# A nanobody interface on a PTS EIIA type-4 domain-containing protein

Target, a PTS EIIA type-4 domain-containing protein from Calditrichota (possibly one domain of a longer chain): MMRLGVVICHGKLAFELLHTVERLMGRFENLLAFSNDGVAPQTLFEQVVEAIRSRKATELLILVDLRGGNCWRIGKMLEREFEKAHVVSGVNVPMVISFITKQEHLAFEELSRTVEQDGHRGILLE

Starting binder, a single-domain nanobody: DVQLQESGGGLVQAGGSLRLSCAASGSILRFDAMGWWRQAPGKEREFVARILNGKTTALADSVKGRFTISIDSAENTLALQMNRLKPEDTAVYYCFAYEDVRYWGQGTQVTVSS

The predicted pose of the binder on its target:
């Protein structure tokens, strides 16, 4: 598998985001969810690296909750560990759907920008 | 805007087949994802099948090997071929499409008699 989305959030947020999108779109296999709850930062980092390497992924889009927070810092460490990785903060349901629907046909750099853009497009004052 | 219309539902004996179609008011190729959901009486709407970018499919475990989802570019429709139907497949079937928001059809009834 060439590409992998990795969602890292406080609490249960990452798991609930993936569960929600699964209920909307059906099962998918190229997104992983992690939480920093009850896990030391180095341990979480190592768990995520192992999961990525076991999937033999080479391009990583890392979606986190709070910019500058602990999950974000793990994301930045992953960017240093892997040659093709980007971190996008402020993860929401539109971002997750964007990754699933577009990851097969966009080049990695364009995919990364498009997921961020679709997150913004999914937020409208009505 | 976008309107989705299902057709092909009806009454069929167990073991039989039906083919559902979903037409869109514009080009079906605009959608990043399309699919089928169903709702049986007294139950929540549940996932049946979806297709991403006209190519990548997924089906619920309960219908794998029996149902096939496809795009008919010539007819500009999404199709669901349903084989070896069971009474448990009785439901209203809804077409679903996604571009930047979700679109739903009005549904078509499938009834499988024993």
């Amino acid at each position: 598998m060439m590409r992998l989305g990795v969602v890292i959030c406080h609490g249960k947020l990452a798991f609930e985001l993936l569960h929600t999108v699964e209920r909307l779109m059906g099962r998918f296999e190229n997104l992983l969810a992690f939480s920093n709850d009850g896990v030391a930062p180095q341990t979480l980092f190592e768990q995520v690296v192992e999961a990525i390497r076991s999937r033999k992924a080479t391009e990583l889009l890392i979606l986190v909750d709070l910019r500058g927070g602990n999950c974000w810092r793990i994301g930045k460490m992953l960017e240093r560990e892997f040659e093709k990785a980007h971190v996008v903060s402020g993860v929401n349901v539109p971002m997750v759907i964007s990754f699933i629907t577009k990851q097969e046909h966009l080049a990695f750099e364009e995919l990364s920008r498009t997921v961020e853009q679709d997150g913004h497009r999914g937020i409208l004052l009505e | 805007d976008v309107q989705l219309q299902e057709s092909g539902g009806g009454l069929v004996q167990a073991g039989g087949s039906l083919r559902l179609s979903c037409a869109a008011s514009g080009s079906i190729l605009r959608f990043d994802a399309m699919g089928w959901w169903r709702q049986a009486p007294g139950k929540e709407r549940e996932f049946v099948a979806r297709i991403l970018n006209g190519k990548t499919t997924a089906l619920a475990d309960s219908v794998k090997g029996r149902f096939t989802i496809s795009i008919d570019s010539a007819e500009n429709t999404l199709a669901l071929q349903m084989n070896r139907l069971k009474p448990e497949d009785t439901a209203v079937y809804y077409c679903f499409a996604y571009e930047d928001v979700r679109y739903w059809g009005q549904g078509t009834q499938v009834t499988v008699s024993s």

Every structure here was computed, and the effect of each substitution was judged from a structure prediction model's interface score, not from a measurement. Numbering runs sequentially along each chain rather than by an antibody scheme.

## The target site and the starting contacts

EIIA domains take part in the bacterial phosphotransferase system, which couples sugar uptake to phosphate transfer. The modelled site combined a hydrophobic patch, formed by the target's Leu24, Met25, Ile97 and Ile100, with a rim of polar and charged residues that included Arg23, Thr101, Lys102, Glu104, His105, Asp118 and Arg121. The target's Gly26, Arg27 and Phe28 formed a loop beside Met25.

In the starting model, three stretches of the binder met this surface. From CDR1, Asp32 lay against the target's Thr101. In the framework, Trp37 covered Arg23 and Leu24, Phe47 lay on Met25 and Gly26, and Glu44 formed a salt bridge with Arg23. In CDR2, Arg50 hydrogen-bonded to the backbone of Met25 and Arg27, Leu52 rested on Ile100, Asn53 hydrogen-bonded to the backbone of Thr101, and Thr56 hydrogen-bonded to Glu104. In CDR3, Phe96 met Met25, Tyr98 met Ile97, and Arg102 met Leu24. This design was the first incumbent.

## CDR2 and the tip of CDR3

The first variant carried R50I, in CDR2. It was expected to hurt binding, so the starting design remained the incumbent. Arg50 had hydrogen-bonded to the backbone of the target's Met25 and Arg27, whereas Ile50 could not be placed with confidence. Isoleucine has no polar side-chain group with which to replace those bonds, which probably explains the loss.

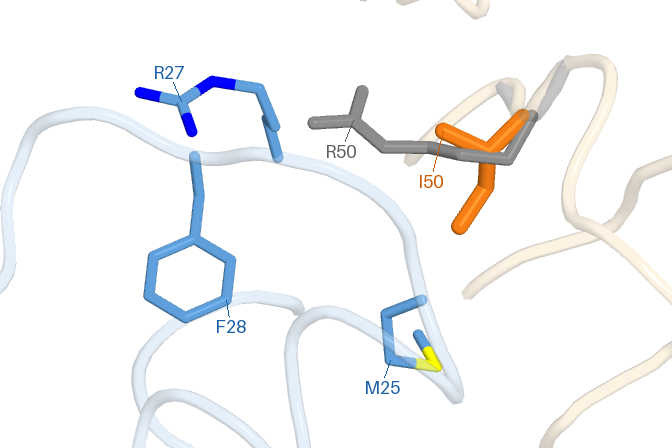
R50I laid onto the earlier design's pose, with the old side chain in gray, the new one in orange and the target's Met25, Arg27 and Phe28 in blue. The close-ups each come from a single predicted structure, whose polar contacts are dashed; the text goes by what most predictions agree on, which may be fewer bonds.

The next variant combined N53S and G54S, neighbouring substitutions in CDR2. The pair was superior by the score and became the incumbent. Asn53 had hydrogen-bonded to the backbone of the target's Thr101; Ser53 made only light contact with Thr101 and His105. Gly54 had made no steady contact, while Ser54 hydrogen-bonded to Glu104 and rested against it. Leu52 gained contact with Thr101, but Glu44 lost its salt bridge with Arg23. The new polar contact with Glu104 may have contributed, though the two substitutions were never separated.

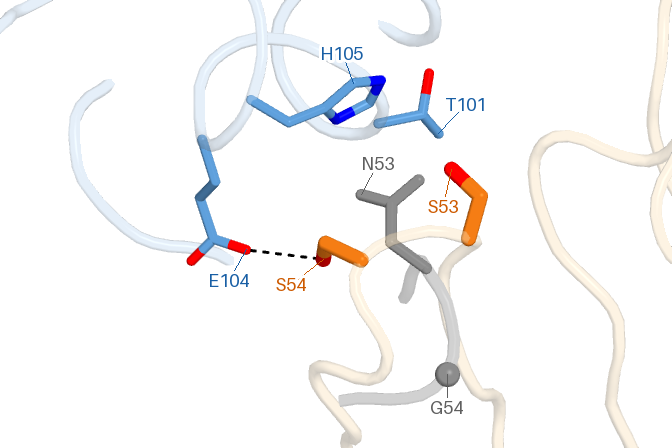
N53S and G54S beside the target's Thr101, Glu104 and His105.

Y98R, in CDR3, followed. It was inferior by a large margin, and the double-serine design was kept. Tyr98 had rested on the target's Ile97; the model gave no dependable placement for Arg98. Putting a positive charge where an aromatic ring had been is a plausible cause.

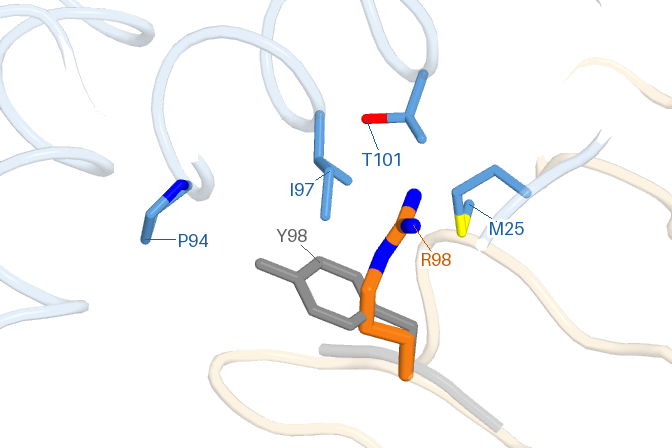
Y98R laid onto the earlier design's pose, with the target's Met25, Pro94, Ile97 and Thr101.

Another variant tested T56E, on the CDR2 side of the interface. It was expected to hurt binding badly and was not carried forward. Thr56 had hydrogen-bonded to the target's Glu104, but Glu56 had no reliable position in the model. Two negative charges close together would be expected to repel, the likeliest reason for the drop.

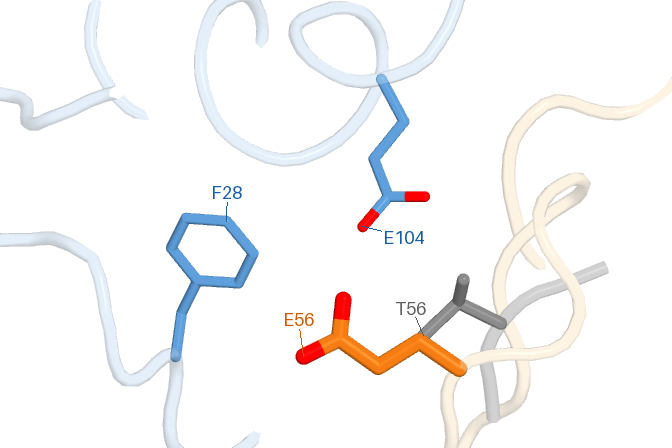
T56E beside the target's Phe28 and Glu104.

## The Met25 patch and the Glu104 rim

F96V, in CDR3, came next. By the score it was inferior, leaving the incumbent in place. Phe96 had made only light contact with the target's Leu24 and Met25, and Val96 was not confidently positioned. Valine is smaller and lacks an aromatic ring, so it probably offered less surface to this hydrophobic patch.

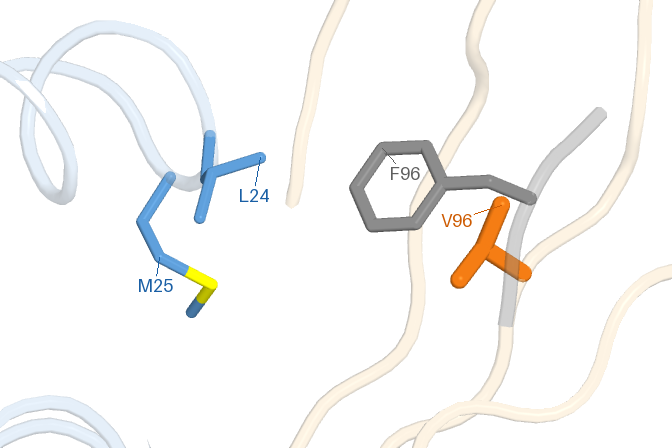
F96V beside the target's Leu24 and Met25.

R50Y returned to the arginine in CDR2. The predicted harm was large, and Arg50 stayed. In the incumbent, Arg50 hydrogen-bonded to the backbone of the target's Met25 and Arg27 and also lay against Met25; Tyr50 had no trustworthy pose. Tyrosine can form hydrogen bonds, but it lacks arginine's charge and several hydrogen-bonding groups, and so was probably a poor substitute for the paired contact.

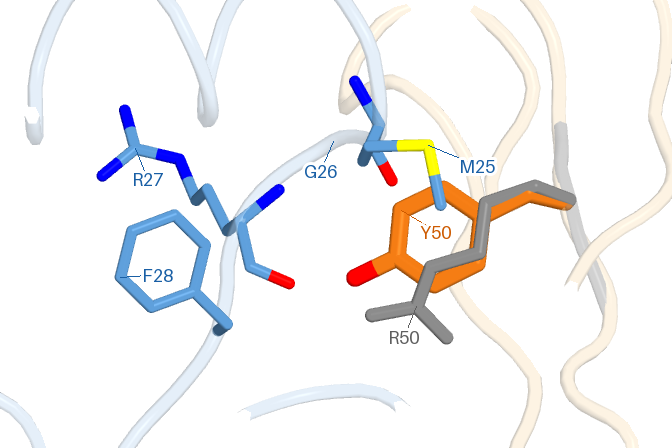
R50Y laid onto the earlier design's pose, with the target's Met25, Gly26, Arg27 and Phe28.

In T56Y, the threonine facing Glu104 was replaced by a large aromatic residue. This variant was inferior by the score and was set aside. Thr56's hydrogen bond to the target's Glu104 gave way to packing against Glu104 and His105. Around the target's Met25, contacts were redistributed: Trp37, Phe96 and Tyr98 gained packing there, while Phe47 and Arg50 lost it. Trp37 also left Arg23. Added bulk without a charge to pair with Glu104 was the probable drawback.

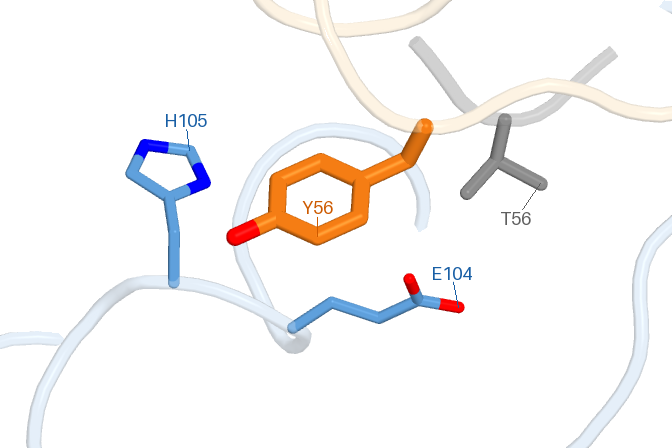
T56Y beside the target's Glu104 and His105.

Y98E placed a negative charge at the CDR3 position that met Ile97. The score was essentially unchanged, so the incumbent was retained. Tyr98 had packed against the target's Ile97, while Glu98 made only slight contact with it. Elsewhere, Ala58 gained packing on Gly26 and Trp37 lost its contact with Arg23. The contacts do not explain why the loss at Ile97 carried so little predicted cost.

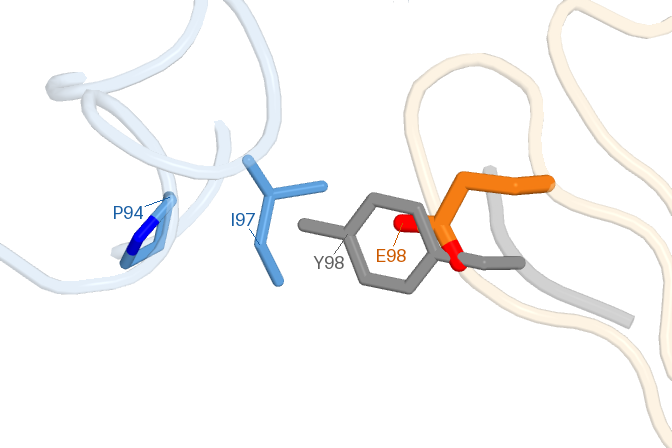
Y98E beside the target's Pro94 and Ile97.

The following variant joined S54Q in CDR2 with D100G in CDR3. Together they were expected to hurt binding, and neither was adopted. Ser54 had hydrogen-bonded to the target's Glu104 and rested against it; Asp100 had lightly touched Arg121. Neither replacement was placed with confidence. Glutamine is larger than serine, and glycine removes a negative charge near Arg121, so either change could have contributed. The variant does not show which mattered.

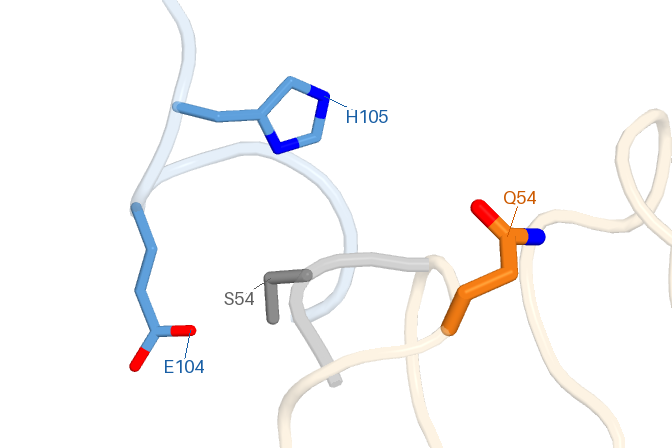
S54Q laid onto the earlier design's pose, with the target's Glu104 and His105.

## CDR3 over the hydrophobic patch

R102F changed a charged CDR3 residue into an aromatic one. It was superior by a large margin and became the incumbent. Arg102 had hydrogen-bonded to the backbone of the target's Leu24, whereas Phe102 packed against Met25 and Ile97. Trp37 gave up its contact with Arg23 and gained a hydrogen bond to the backbone of Leu24, and Tyr98 added contact with Thr101. A nonpolar aromatic side chain suits a hydrophobic patch, which is the likely source of the predicted gain.

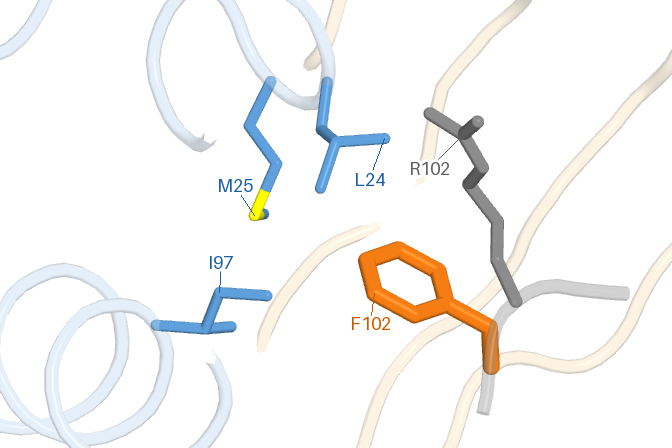
R102F beside the target's Leu24, Met25 and Ile97.

With Phe102 in place, Y98N was tried. It proved inferior by the score, and Tyr98 was kept. Tyr98 had packed against the target's Ile97 and Thr101, but Asn98 only grazed both. Asparagine is smaller and more polar than tyrosine, and probably covered Ile97 less well.

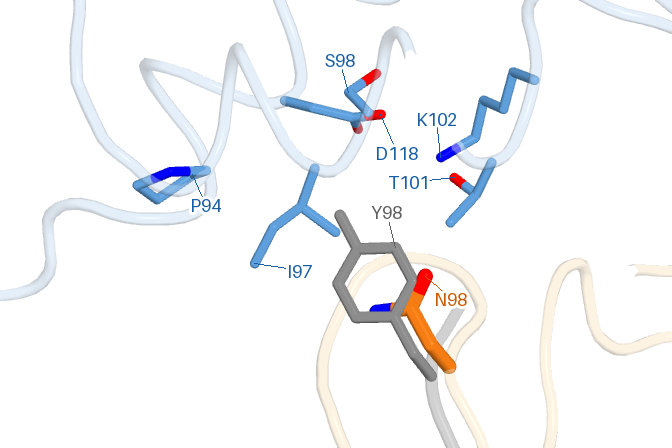
Y98N beside the target's Pro94, Ile97, Ser98, Thr101, Lys102 and Asp118.

A58G, a small change in CDR2, was tested next. It was expected to help and was carried forward as the incumbent. Ala58 had lightly touched the target's Met25, Gly26 and Arg27; Gly58 made no steady contact. Elsewhere, Arg50 gained packing on Phe28 and Phe102 gained packing on Leu24. Against that, Asp32 lost its packing and salt bridge with Lys102, Trp37 lost packing on Leu24, and Asp100 came close to the like-charged Asp118. Removing the methyl group may have eased the fit of neighbouring residues, but the mixed contacts do not prove it.

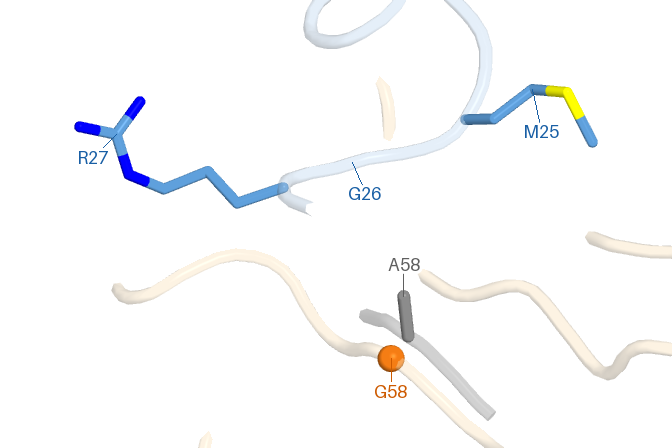
A58G beside the target's Met25, Gly26 and Arg27.

A paired variant then carried R30S in CDR1 and E99Q in CDR3. It scored about level with the incumbent, which was kept. None of the old or new side chains at these positions made steady contact with the target, in keeping with the flat result. The one recorded gain was a salt bridge between the binder's Asp100 and the target's Arg121, with no clear predicted benefit.

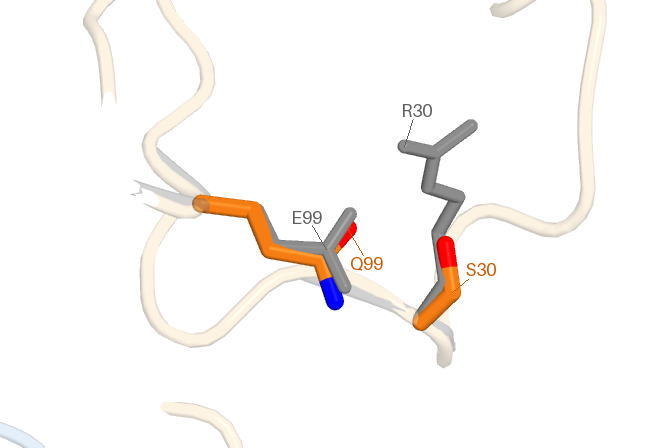
R30S and E99Q, with no target residue close enough to be drawn.

F102Y changed the CDR3 phenylalanine by a single hydroxyl group. It was inferior by the score, so Phe102 remained. Phe102 had packed on the target's Leu24, Met25 and Ile97. Tyr102 kept the first two contacts and gained a hydrogen bond to the backbone of Leu24, but lost Ile97. Asp32 regained its salt bridge with Lys102, and Tyr98 gained packing on Met25. The extra polarity was probably unwelcome against this hydrophobic surface, despite the added polar contacts.

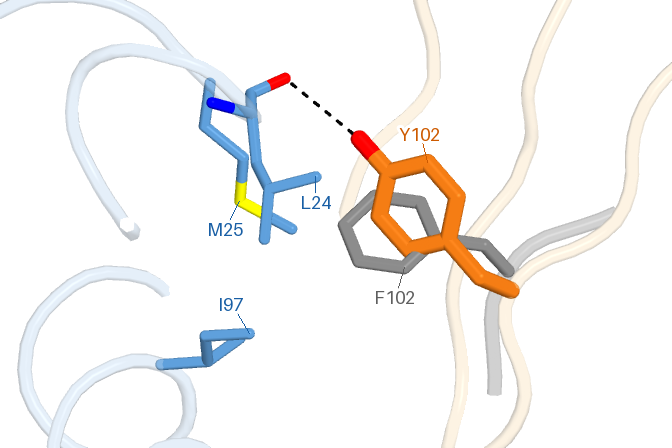
F102Y beside the target's Leu24, Met25 and Ile97.

Y98M replaced the CDR3 tyrosine with a flexible hydrophobic residue. The variant was expected to hurt binding, and the incumbent stood. Both Tyr98 and Met98 packed against the target's Ile97, so the listed contacts do not explain the difference. The loss of the aromatic ring is one possible reason.

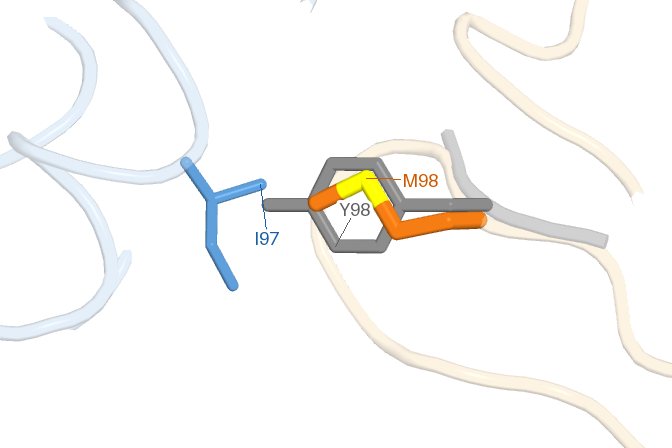
Y98M beside the target's Ile97.

## The Glu104 rim, Ile97 and the Met25 loop

At the CDR2 position facing Glu104, T56N was tested. The score barely distinguished it from the incumbent, and threonine was retained. Thr56's hydrogen bond to the target's Glu104 was replaced by light contact with Glu104 and Phe28. Leu52 gained packing on Thr101, while Arg50 lost packing on Met25. Asparagine, like threonine, is small, polar and uncharged, which may be why the change was tolerated.

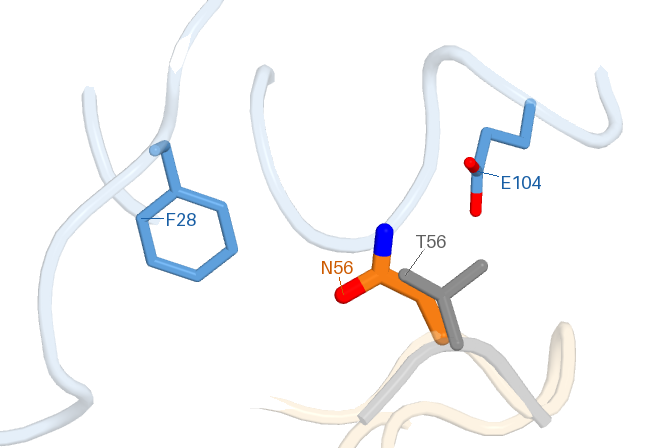
T56N beside the target's Phe28 and Glu104.

T56R put a positive charge at the same position. It, too, was nearly equal by the score, and it was not adopted. Instead of a hydrogen bond, Arg56 made a salt bridge with the target's Glu104 and packed against it, while Asp100 gained a salt bridge with Arg121. Opposite charges make arginine compatible with Glu104, but the additional charged contacts brought no clear predicted advantage over threonine.

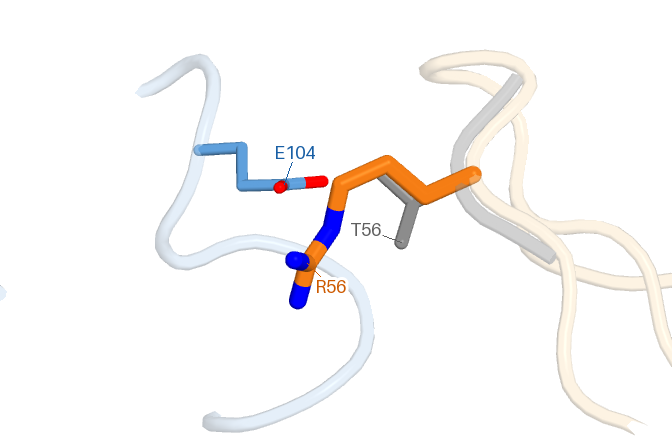
T56R beside the target's Glu104.

The next variant paired S53T in CDR2 with Y98D in CDR3. It was inferior by a wide margin, and both original residues stayed. Ser53 had lightly touched the target's Thr101 and His105, but Thr53 made no steady contact. Tyr98's packing on Ile97 shrank to slight contact with Ile97 and Thr101 in Asp98. Phe102 also lost Leu24, although Asp32 gained a salt bridge with Lys102, Phe47 gained Leu24 and Leu52 gained Thr101. Replacing a large aromatic ring with a short, charged side chain may have been costly, but the two substitutions cannot be judged separately.

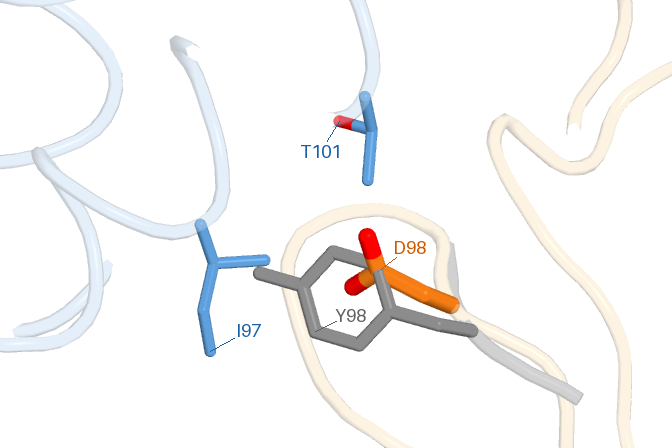
Y98D beside the target's Ile97 and Thr101.

R50W placed a large aromatic residue at the CDR2 arginine. The model predicted a large loss, and the substitution was rejected. Arg50 had hydrogen-bonded to the backbone of the target's Met25 and Arg27 while packing on Met25 and Phe28. Trp50 kept the Met25 bond and the packing, but lost the bond to Arg27. Asp32 exchanged contact with Thr101 for packing and a salt bridge with Lys102, Trp37 gained Leu24, Ser54 lost packing on Glu104, and Asp100 no longer sat close to Asp118. The missing bond to Arg27 and the lost positive charge probably outweighed the gains.

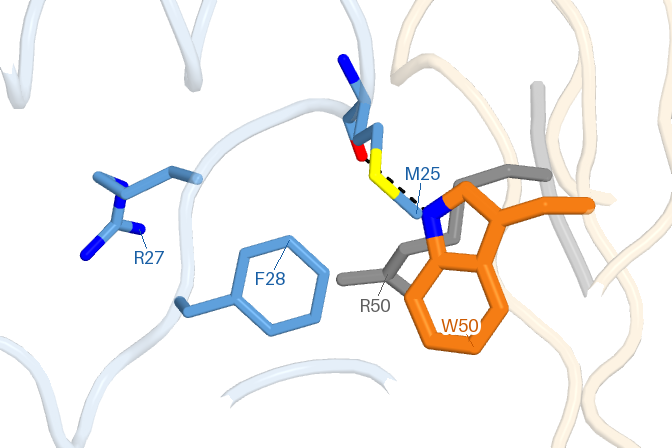
R50W beside the target's Met25, Arg27 and Phe28.

## The final interface

The best design overall carried N53S, G54S, R102F and A58G, and was superior to the starting design by a large margin in the predictions: DVQLQESGGGLVQAGGSLRLSCAASGSILRFDAMGWWRQAPGKEREFVARILSSKTTGLADSVKGRFTISIDSAENTLALQMNRLKPEDTAVYYCFAYEDVFYWGQGTQVTVSS

Its modelled interface was confident. It kept Arg50's two backbone hydrogen bonds, Thr56 and Ser54 at Glu104, and Tyr98 on Ile97, and it added Phe102 across Leu24, Met25 and Ile97. Glu44 again formed a salt bridge with Arg23.

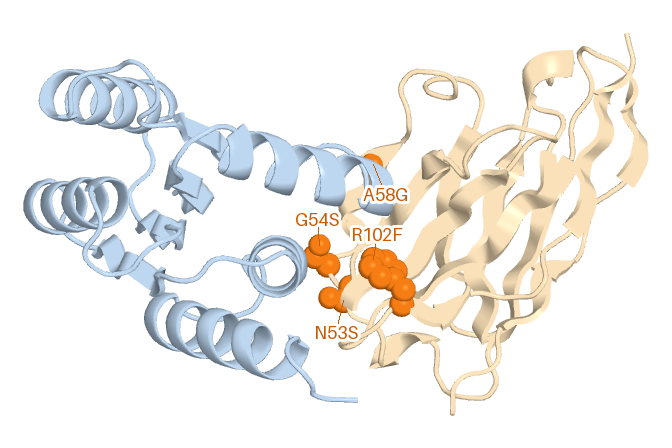
The whole final complex, with the target in pale blue, the binder in pale orange and the side chains that differ from the start shown as orange spheres.

## What this target wants from a binder

The predictions favored a nonpolar aromatic residue at 102, over the target's Leu24, Met25 and Ile97: phenylalanine outscored both arginine and tyrosine. They also favored arginine at 50, where isoleucine, tyrosine and tryptophan all fell short; its hydrogen bonds to the backbone of Met25 and Arg27 were the contact that no replacement was seen to reproduce in full. Phenylalanine at 96 was preferred to valine, the only alternative tried.

Facing the target's Glu104, position 56 accepted threonine, asparagine or arginine about equally. A small polar or positively charged side chain seemed suitable there, while glutamate and tyrosine were disfavored. Serine at 54 also met Glu104, but its value was never isolated from the accompanying changes. Glycine was favored over alanine at 58, though the cause remained uncertain.

At 98, tyrosine was the safest choice over Ile97. Arginine, asparagine and methionine scored lower, as did aspartate when combined with S53T. Glutamate scored about the same before Phe102 was introduced and was not retested afterward, so a blanket rule against negative charge would go too far.

The main things to avoid, by these predictions, were a negative charge facing Glu104, the loss of Arg50, and added polarity at 102. More contacts did not by themselves mean a better design: several variants gained salt bridges or packing without an expected improvement in binding.